Engineer: How does a small protein grip a surface that combines an exposed strand edge, hydrophobic side chains and several arginines? The target is the arsenic resistance N-acetyltransferase ArsN2 from Nitrogeniibacter aestuarii, and the binder has 85 residues.

Target sequence: MTTRRISALANLDEACRMLAAEGLPTEDLTGANPPAMFGLFEGEALVGAVGLEAHPPFGLLRSLVVASDHRGRGLAQALIQFIEREAAQAGIRRIYLLTTSAQGFFESVGYCVSLRETAPAAITRTAQFAGLCPASATLMMRAVD

Starting binder: DPDDEPVAVIVEFDSPDELREFYERLVGEPLDDDNISEPRRISPDITADITANFDGDDPVSVTIIVRARGGDVPTIDPDGRFLFQ

Folding the sequences together gives this model.
């Protein structure tokens, strides 16, 4: 039996290194409207991260990463479950995300492909949507009840 | 506020049978094939959302989401009981 914890990140340095190693954007994690960032810990070691940009009633799930030696253990699912609960508490009804390589995974946890032209303005104005993610990234969405 | 800070504890098991026993003990119902659960009271003052995570058909971990006061994250002893500091 192994235990891990998800909790808020105070220091983003290690999470930024993990994200950069996976080619994920980090430059908008600070500034005027940063996402809420959470870390996945094994003891004191950071082994994953996830972020939520709140734009009620919409949210953007972003910055999801699990250390390569911790994959295949349901940890990304756990991070997503945690973010969906946080989103619901913040009055979010729909969560969006952009992905280049993980469409099948997100479909397996209840996300559906969404056309970019159907995205609300609050989502299309985000730095992720407007430029930081490739134009080829797939937009996906899930309703949160 | 620290009293409202959300935390999760993820418990990974080496065998699906151990996980199913733990889940049933914690939730009071057998694990079904979906990882959706209702909030459950786990102590007089704490309610948790409890779900299972799967790799294919095999459950591999249980996620327990709570609102911990001041960083009082529950720990789980080898018998699967919650300990609060």
């Amino acid at each position: 039996m192994t235990t891990r914890r998800i909790s808020a990140l105070a220091n983003l340095d290690e999470a930024c290194r993990m994200l950069a190693a996976e080619g994920l954007p980090t430059e908008d994690l600070t500034g005027a409207n940063p996402p809420a960032m959470f870390g996945l810990f094994e003891g004191e070691a950071l082994v994953g991260a996830v972020g939520l940009e709140a734009h009620p009633p919409f949210g953007l799930l972003r910055s999801l990463v699990v250390a390569s030696d911790h994959r295949g253990r349901g940890l990304a699912q756990a991070l997503i479950q945690f973010i969906e609960r946080e989103a619901a508490q913040a009055g979010i009804r729909r969560i969006y995300l952009l992905t280049t390589s993980a469409q099948g995974f997100f479909e397996s946890v209840g996300y559906c492909v969404s056309l970019r032209e159907t995205a609300p303005a609050a989502i299309t104005r985000t730095a992720q949507f407007a430029g930081l993610c490739p134009a080829s990234a797939t937009l996906m969405m899930r309703a949160v009840d | 506020d620290p009293d409202d800070e959300p935390v999760a504890v993820i418990v990974e098991f080496d065998s699906p049978d151990e996980l199913r026993e733990f889940y049933e003990r914690l939730v009071g119902e057998p694990l079904d094939d979906d990882n959706i659960s209702e909030p459950r009271r786990i102590s007089p003052d704490i309610t948790a959302d409890i779900t299972a995570n799967f790799d294919g058909d095999d459950p591999v971990s249980v996620t327990i989401i709570v609102r911990a006061r001041g960083g009082d994250v529950p720990t789980i002893d080898p018998d699967g009981r919650f300990l609060f500091q």

Analyst: All structures and binding effects here are computed, not measured, and may be mistaken. Initially, the binder's first strand pairs with the target's N-terminal strand: binder Ala8, Ile10 and Glu12 form backbone hydrogen bonds with target Ile6, Arg4 and Thr2. The binder's third and fourth strands face the target helix carrying Gln77, Gln81, Phe82 and Arg85.

Engineer: What does P6Y/S61D do?

Analyst: It brings a large predicted loss. On the first strand, binder Tyr6 keeps proline's contacts with target Phe82 and Glu86 and adds Arg85 and Gln89, while binder Asp61, like serine, only grazes target Arg73 and Gly74. Binder Arg67 loses its salt bridge to target Glu86. Neither edit can be blamed separately.

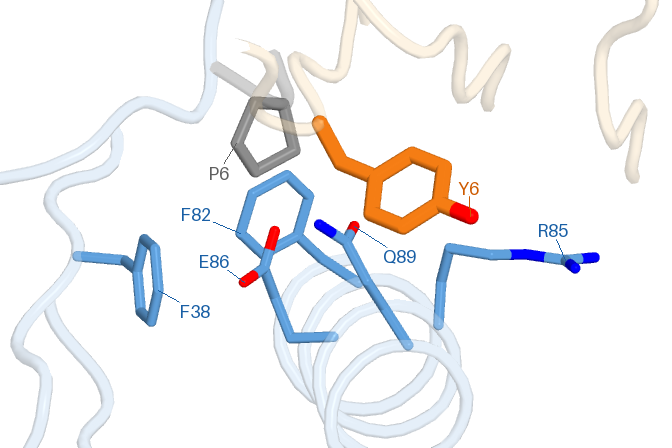
P6Y near target Phe82, Arg85, Glu86 and Gln89, with the old side chain gray, the new one orange and target residues blue. Each close-up shows one of several predicted models, with close polar atoms joined by dashes; the discussion ignores those that don't recur across predictions.

Engineer: And I10V/V73T?

Analyst: The modelled interface improves, making this the current lead. Binder Val10 keeps the backbone bond to target Arg4 and still rests against Ile6 and Ala78, but sheds isoleucine's packing with Arg4 and Arg5. On the fifth strand, binder Thr73 eases away from target Arg5, and binder Arg67 now reaches target Gln89. The smaller valine may fit better, though the edits are not separated.

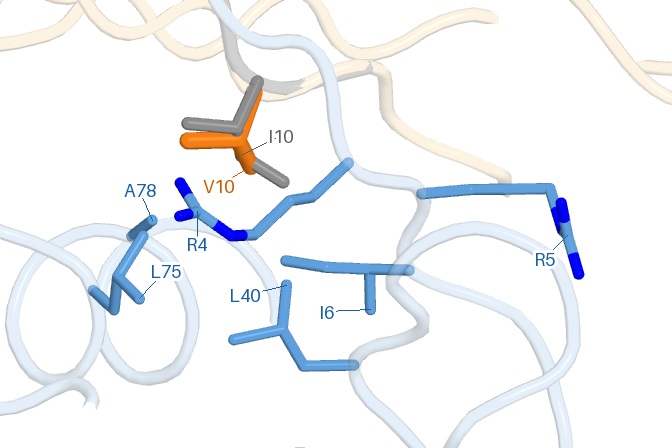
I10V with target Arg4, Arg5, Ile6 and Ala78.

Engineer: What about A8Q/V10E/N53I/I65T?

Analyst: It is far less likely to bind, by the model, and has no reliable placement. Binder Ala8, Val10 and Ile65 had covered target Ile6, Ala78 and Phe82, and binder Asn53 had hydrogen-bonded to target Gln81. Putting polar groups on that hydrophobic patch while removing an amide is plausibly costly.

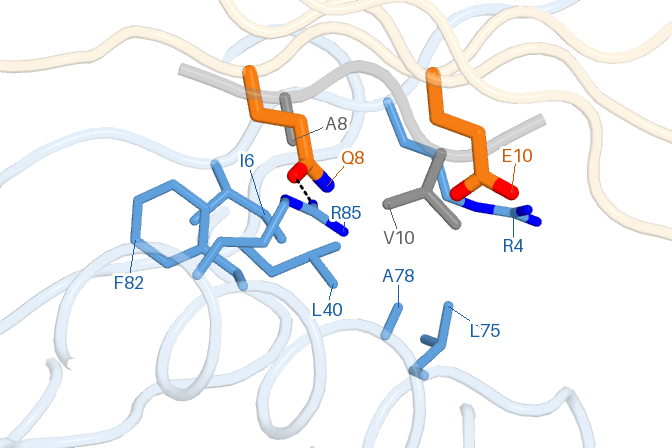
V10E and A8Q with target Arg4, Ile6, Ala78 and Phe82.

Engineer: How does I76T/D77N fare?

Analyst: It is predicted to bind much more weakly, with no dependable arrangement of the complex. Both fifth-strand binder residues only brushed target Met1, and Ile76 also Thr3. Such faint contacts don't explain the result.

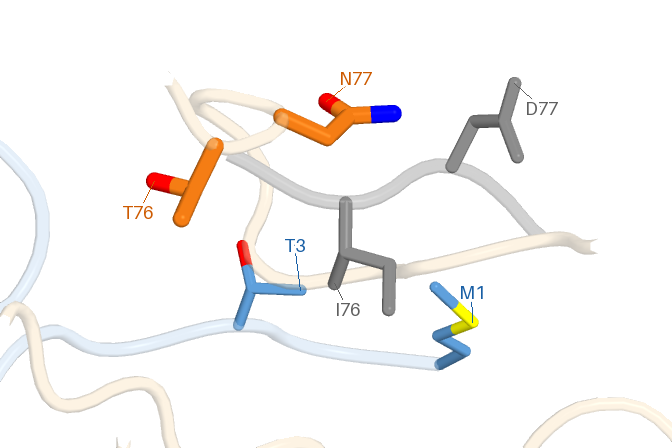
I76T and D77N laid onto the earlier design's pose, beside target Met1 and Thr3.

Engineer: And V10A/S61D?

Analyst: This is expected to reduce affinity sharply, and the binder's position becomes uncertain. Alanine offers less surface than binder Val10 did to target Ile6 and Ala78. But S61D also accompanied the first step's loss, so either edit could be responsible.

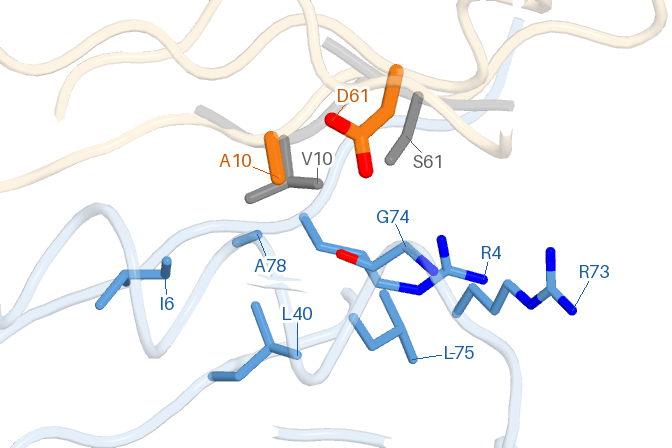
V10A and S61D with target Ile6, Ala78, Arg73 and Gly74.

Engineer: What happens with A52D?

Analyst: The modelled interface deteriorates. This third-strand binder residue is marginal in both forms, skimming target Gln81 as alanine and Gln77 as aspartate. Binder Thr51 trades packing for a hydrogen bond with target Gln81, while binder Arg67 and Pro78 lose target Gln89 and Met1, respectively. Aspartate favors strands poorly and may unsettle the sheet.

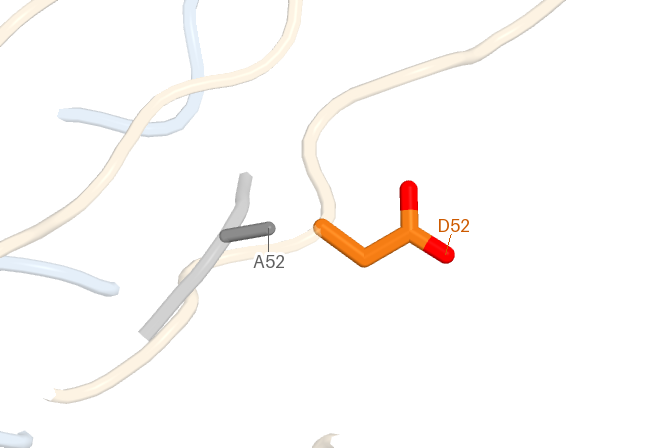
A52D with the old binder laid onto the new pose and no target residue close enough to draw.

Engineer: What does T51V/I65N give?

Analyst: A predicted loss. Binder Val51 meets target Gln81 as threonine did, but fourth-strand Asn65 retains only target Arg85, giving up Phe82. Binder Thr63 also loses its hydrogen bond to target Gln81. Withdrawing hydrophobic cover from the aromatic ring is a possible cause.

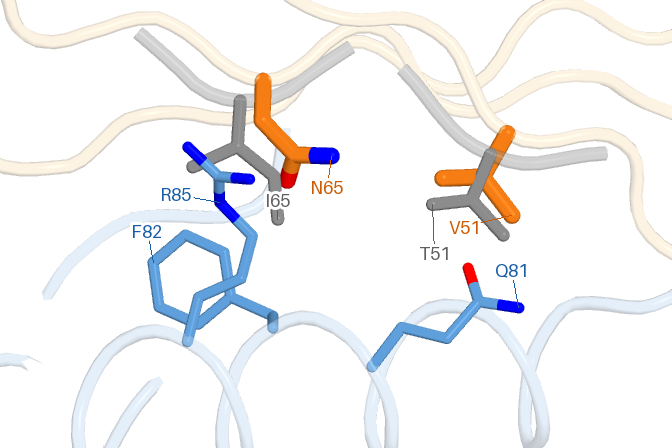
I65N and T51V with target Gln81, Phe82 and Arg85.

Engineer: And N53V/F54L?

Analyst: That variant is predicted to bind more weakly. Binder Val53 adds contact with target Ala78 but cannot make asparagine's hydrogen bond to Gln81. Binder Leu54 lacks the backbone bond Phe54 made to target Gln77, and binder Thr63 loses its bond to Gln81. Extra packing apparently cannot repay these glutamines for their lost partners.

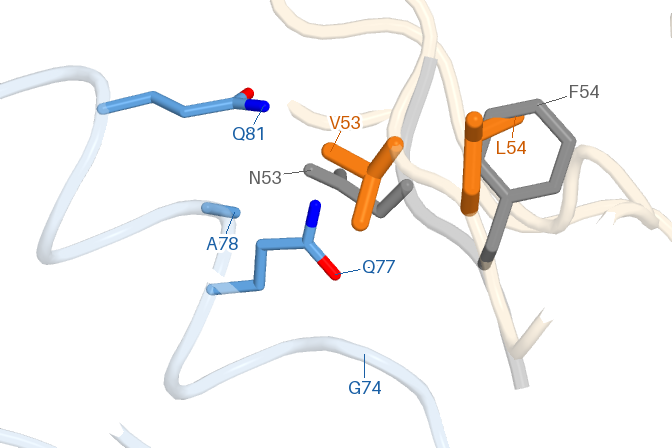
N53V and F54L with target Gly74, Gln77, Ala78 and Gln81.

Engineer: What about P6L?

Analyst: It is expected to enhance affinity and joins the current lead. Binder Leu6 extends proline's reach from target Phe82 and Glu86 to Arg85 and Gln89. Further away, binder Ser61 gains a hydrogen bond to the backbone of target Arg73. Tyrosine reached the same residues in a losing pair, so reach alone is no guarantee; leucine's flexible aliphatic shape may suit this helix face.

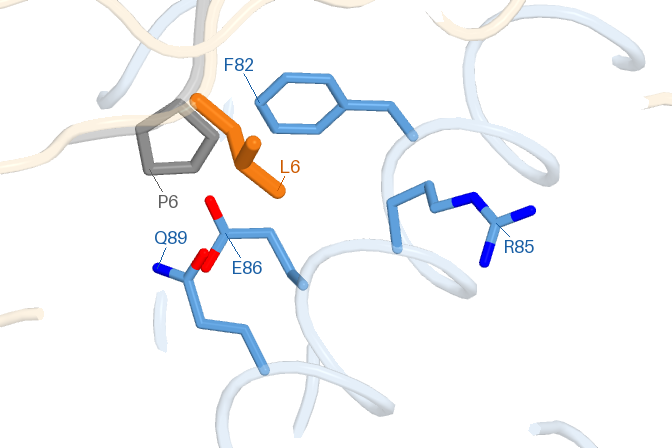
P6L with target Phe82, Arg85, Glu86 and Gln89.

Engineer: How does V10G do?

Analyst: The modelled interface deteriorates severely. Binder Gly10 preserves the backbone bond to target Arg4, but the contacts with Ile6 and Ala78 vanish. This lone edit suggests that strand pairing needs a side chain beside it, both to bury hydrophobic surface and to stiffen the strand.

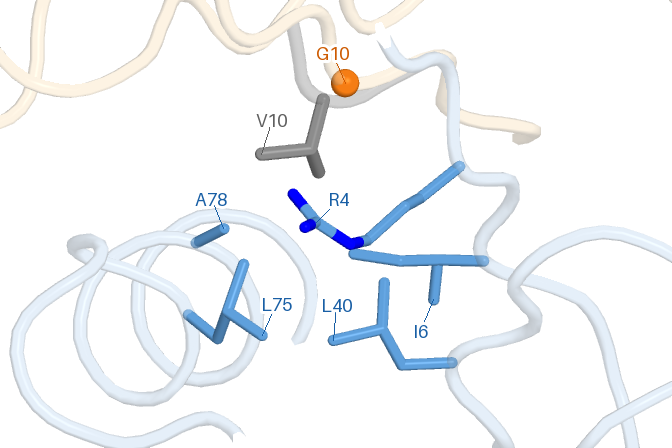
V10G with target Arg4, Ile6 and Ala78.

Engineer: And V10S/I76E?

Analyst: It is much less likely to bind, by the model. Binder Ser10 likewise keeps the backbone bond while abandoning target Ile6 and Ala78. Binder Glu76 loses isoleucine's faint touch on target Met1 and Thr3. The result fits the glycine case, though the glutamate may contribute.

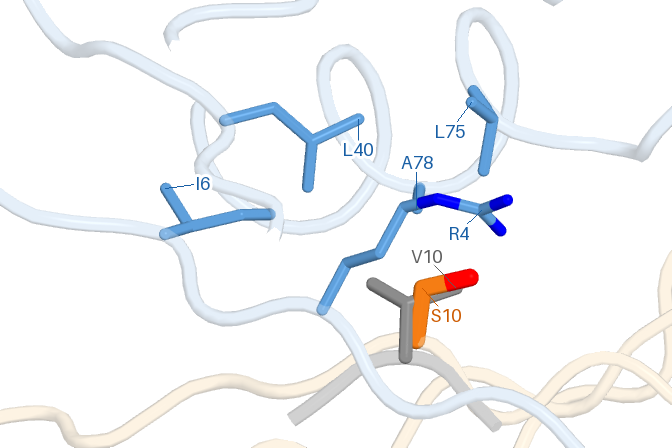
V10S with target Arg4, Ile6 and Ala78.

Engineer: What does D49E change?

Analyst: Predicted binding is about the same, and the current lead stays. Either acid at this third-strand binder position lies against target Arg85 and forms a salt bridge. The flexible arginine seems to accommodate both lengths.

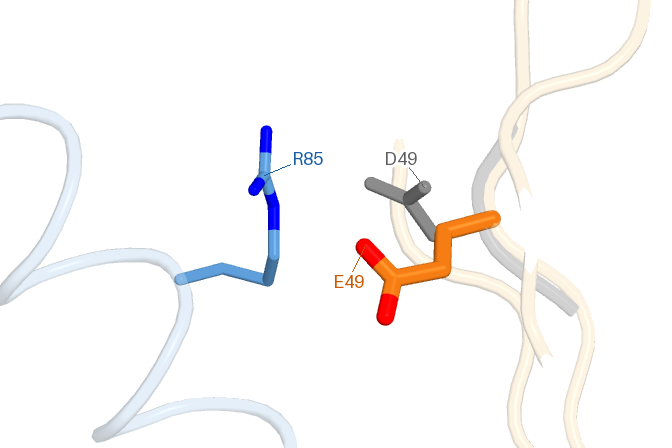
D49E with target Arg85.

Engineer: And L6Y/V60R?

Analyst: The pair is expected to reduce affinity. Binder Tyr6 hydrogen-bonds to target Gln89 but leaves Phe82 and Glu86, and binder Ile65 also loses Phe82. Fourth-strand Arg60 keeps valine's contact with target Arg73 and bonds to the Gly72 backbone, but brings like charges together. Uncovering the ring and adding repulsion could each outweigh the new bonds.

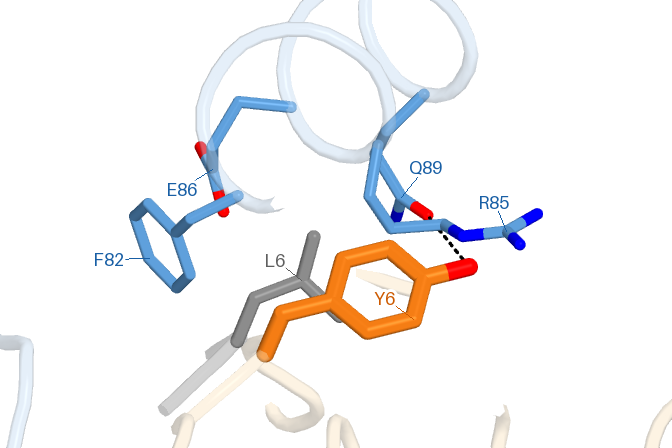
L6Y with target Phe82, Arg85, Glu86 and Gln89.

Engineer: What about V9F/E38V/G70I/D72L?

Analyst: A predicted gain, and all four enter the current lead. Binder Phe9 settles against target Thr3, which valine merely brushed. Binder position 38, on the second strand, and loop positions 70 and 72 make no lasting target contact before or after. Binder Leu6 actually loses target Phe82 and Gln89, and binder Val10 swaps target Ile6 for Leu75, so the contacts don't clearly explain the gain.

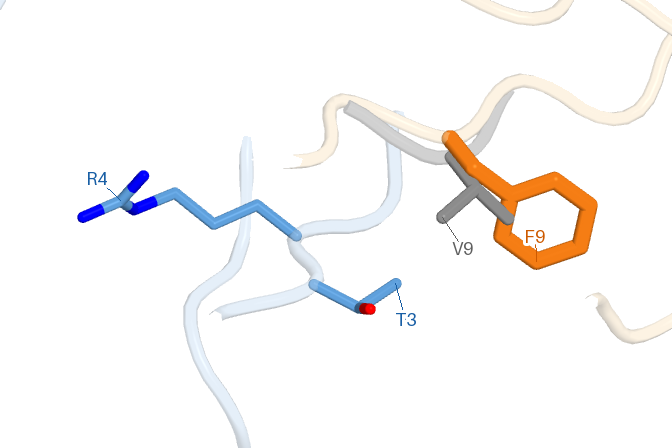
V9F with target Thr3 and Arg4.

Engineer: And F9L/A68L?

Analyst: This is predicted to bind more tightly and becomes the current lead. Binder Leu9 holds the contact with target Thr3, so an aromatic ring seems unnecessary. Binder position 68, on the fourth strand, stays off the interface. Binder Leu6 regains target Phe82 and Gln89, and binder Val7 meets target Arg5, but which edit helps is unresolved.

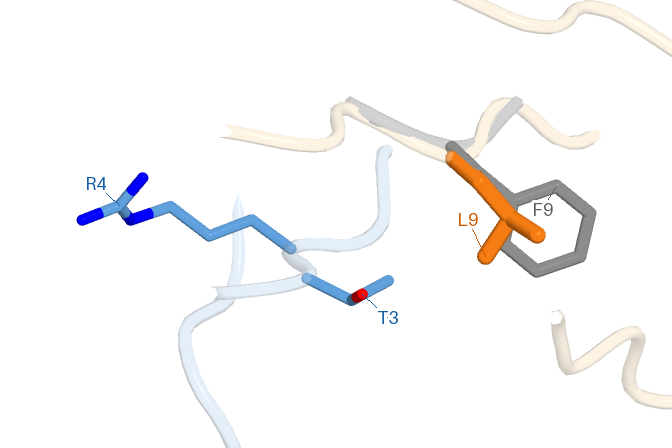
F9L with target Thr3 and Arg4.

Engineer: What does D58E do?

Analyst: The modelled interface is essentially unchanged, and the edit is not kept. Neither acid at this fourth-strand binder position engages the target steadily, and the charge is conserved.

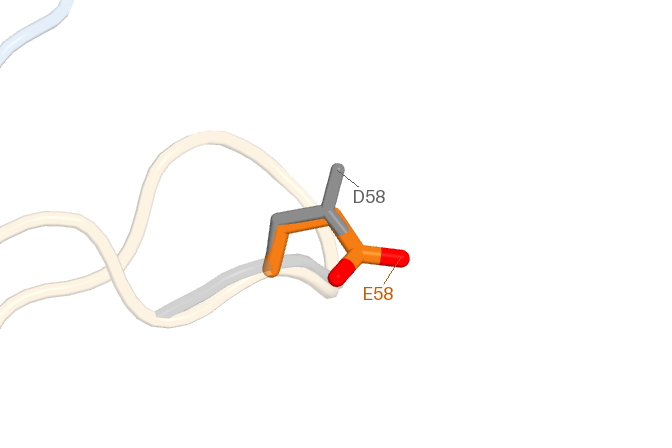
D58E, with no target residue close enough to draw.

Engineer: Which design is best overall?

Analyst: The one carrying P6L/V9L/I10V/E38V/A68L/G70I/D72L/V73T. It is predicted to bind far more tightly than the start, with a confidently modelled interface.

Final binder: DPDDELVALVVEFDSPDELREFYERLVGEPLDDDNISVPRRISPDITADITANFDGDDPVSVTIIVRLRIGLTPTIDPDGRFLFQ

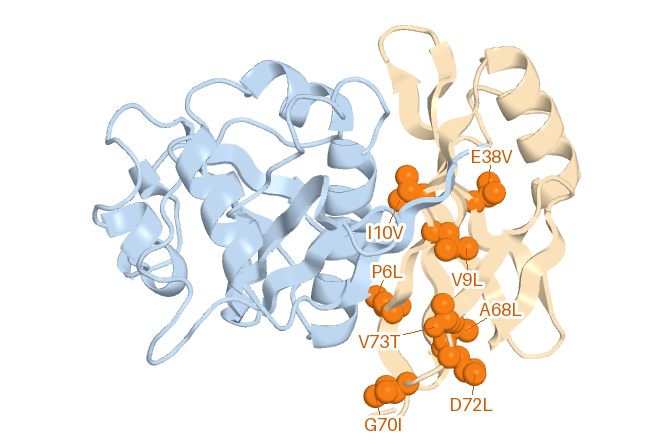
The whole final complex, with the target pale blue, the binder pale orange and side chains that differ from the start as orange spheres.

Engineer: So what does this target want from a binder?

Analyst: The predictions favor a strand paired with the target's edge through binder Ala8, Val10 and Glu12, backed by aliphatic side chains. The clearest evidence supports binder Val10 against target Ile6 and Ala78, and binder Leu6 against the helix around Phe82. Binder Leu9 on target Thr3 and Ile65 on Gln81 and Arg85 extend that packing, though their contributions are not isolated.

Around this, the favored designs keep polar partners: binder Asn53 and Thr63 for target Gln81, the binder Phe54 backbone for target Gln77, binder Glu12 for target Arg4 and Arg73, and either acid at binder position 49 for target Arg85.

The predictions disfavor glycine at binder position 10 and aspartate at 52. On evidence from combined edits only, they also discourage alanine or polar residues at 10, tyrosine at 6, arginine at 60, aspartate at 61, and polar replacements for Ile65 or Ile76.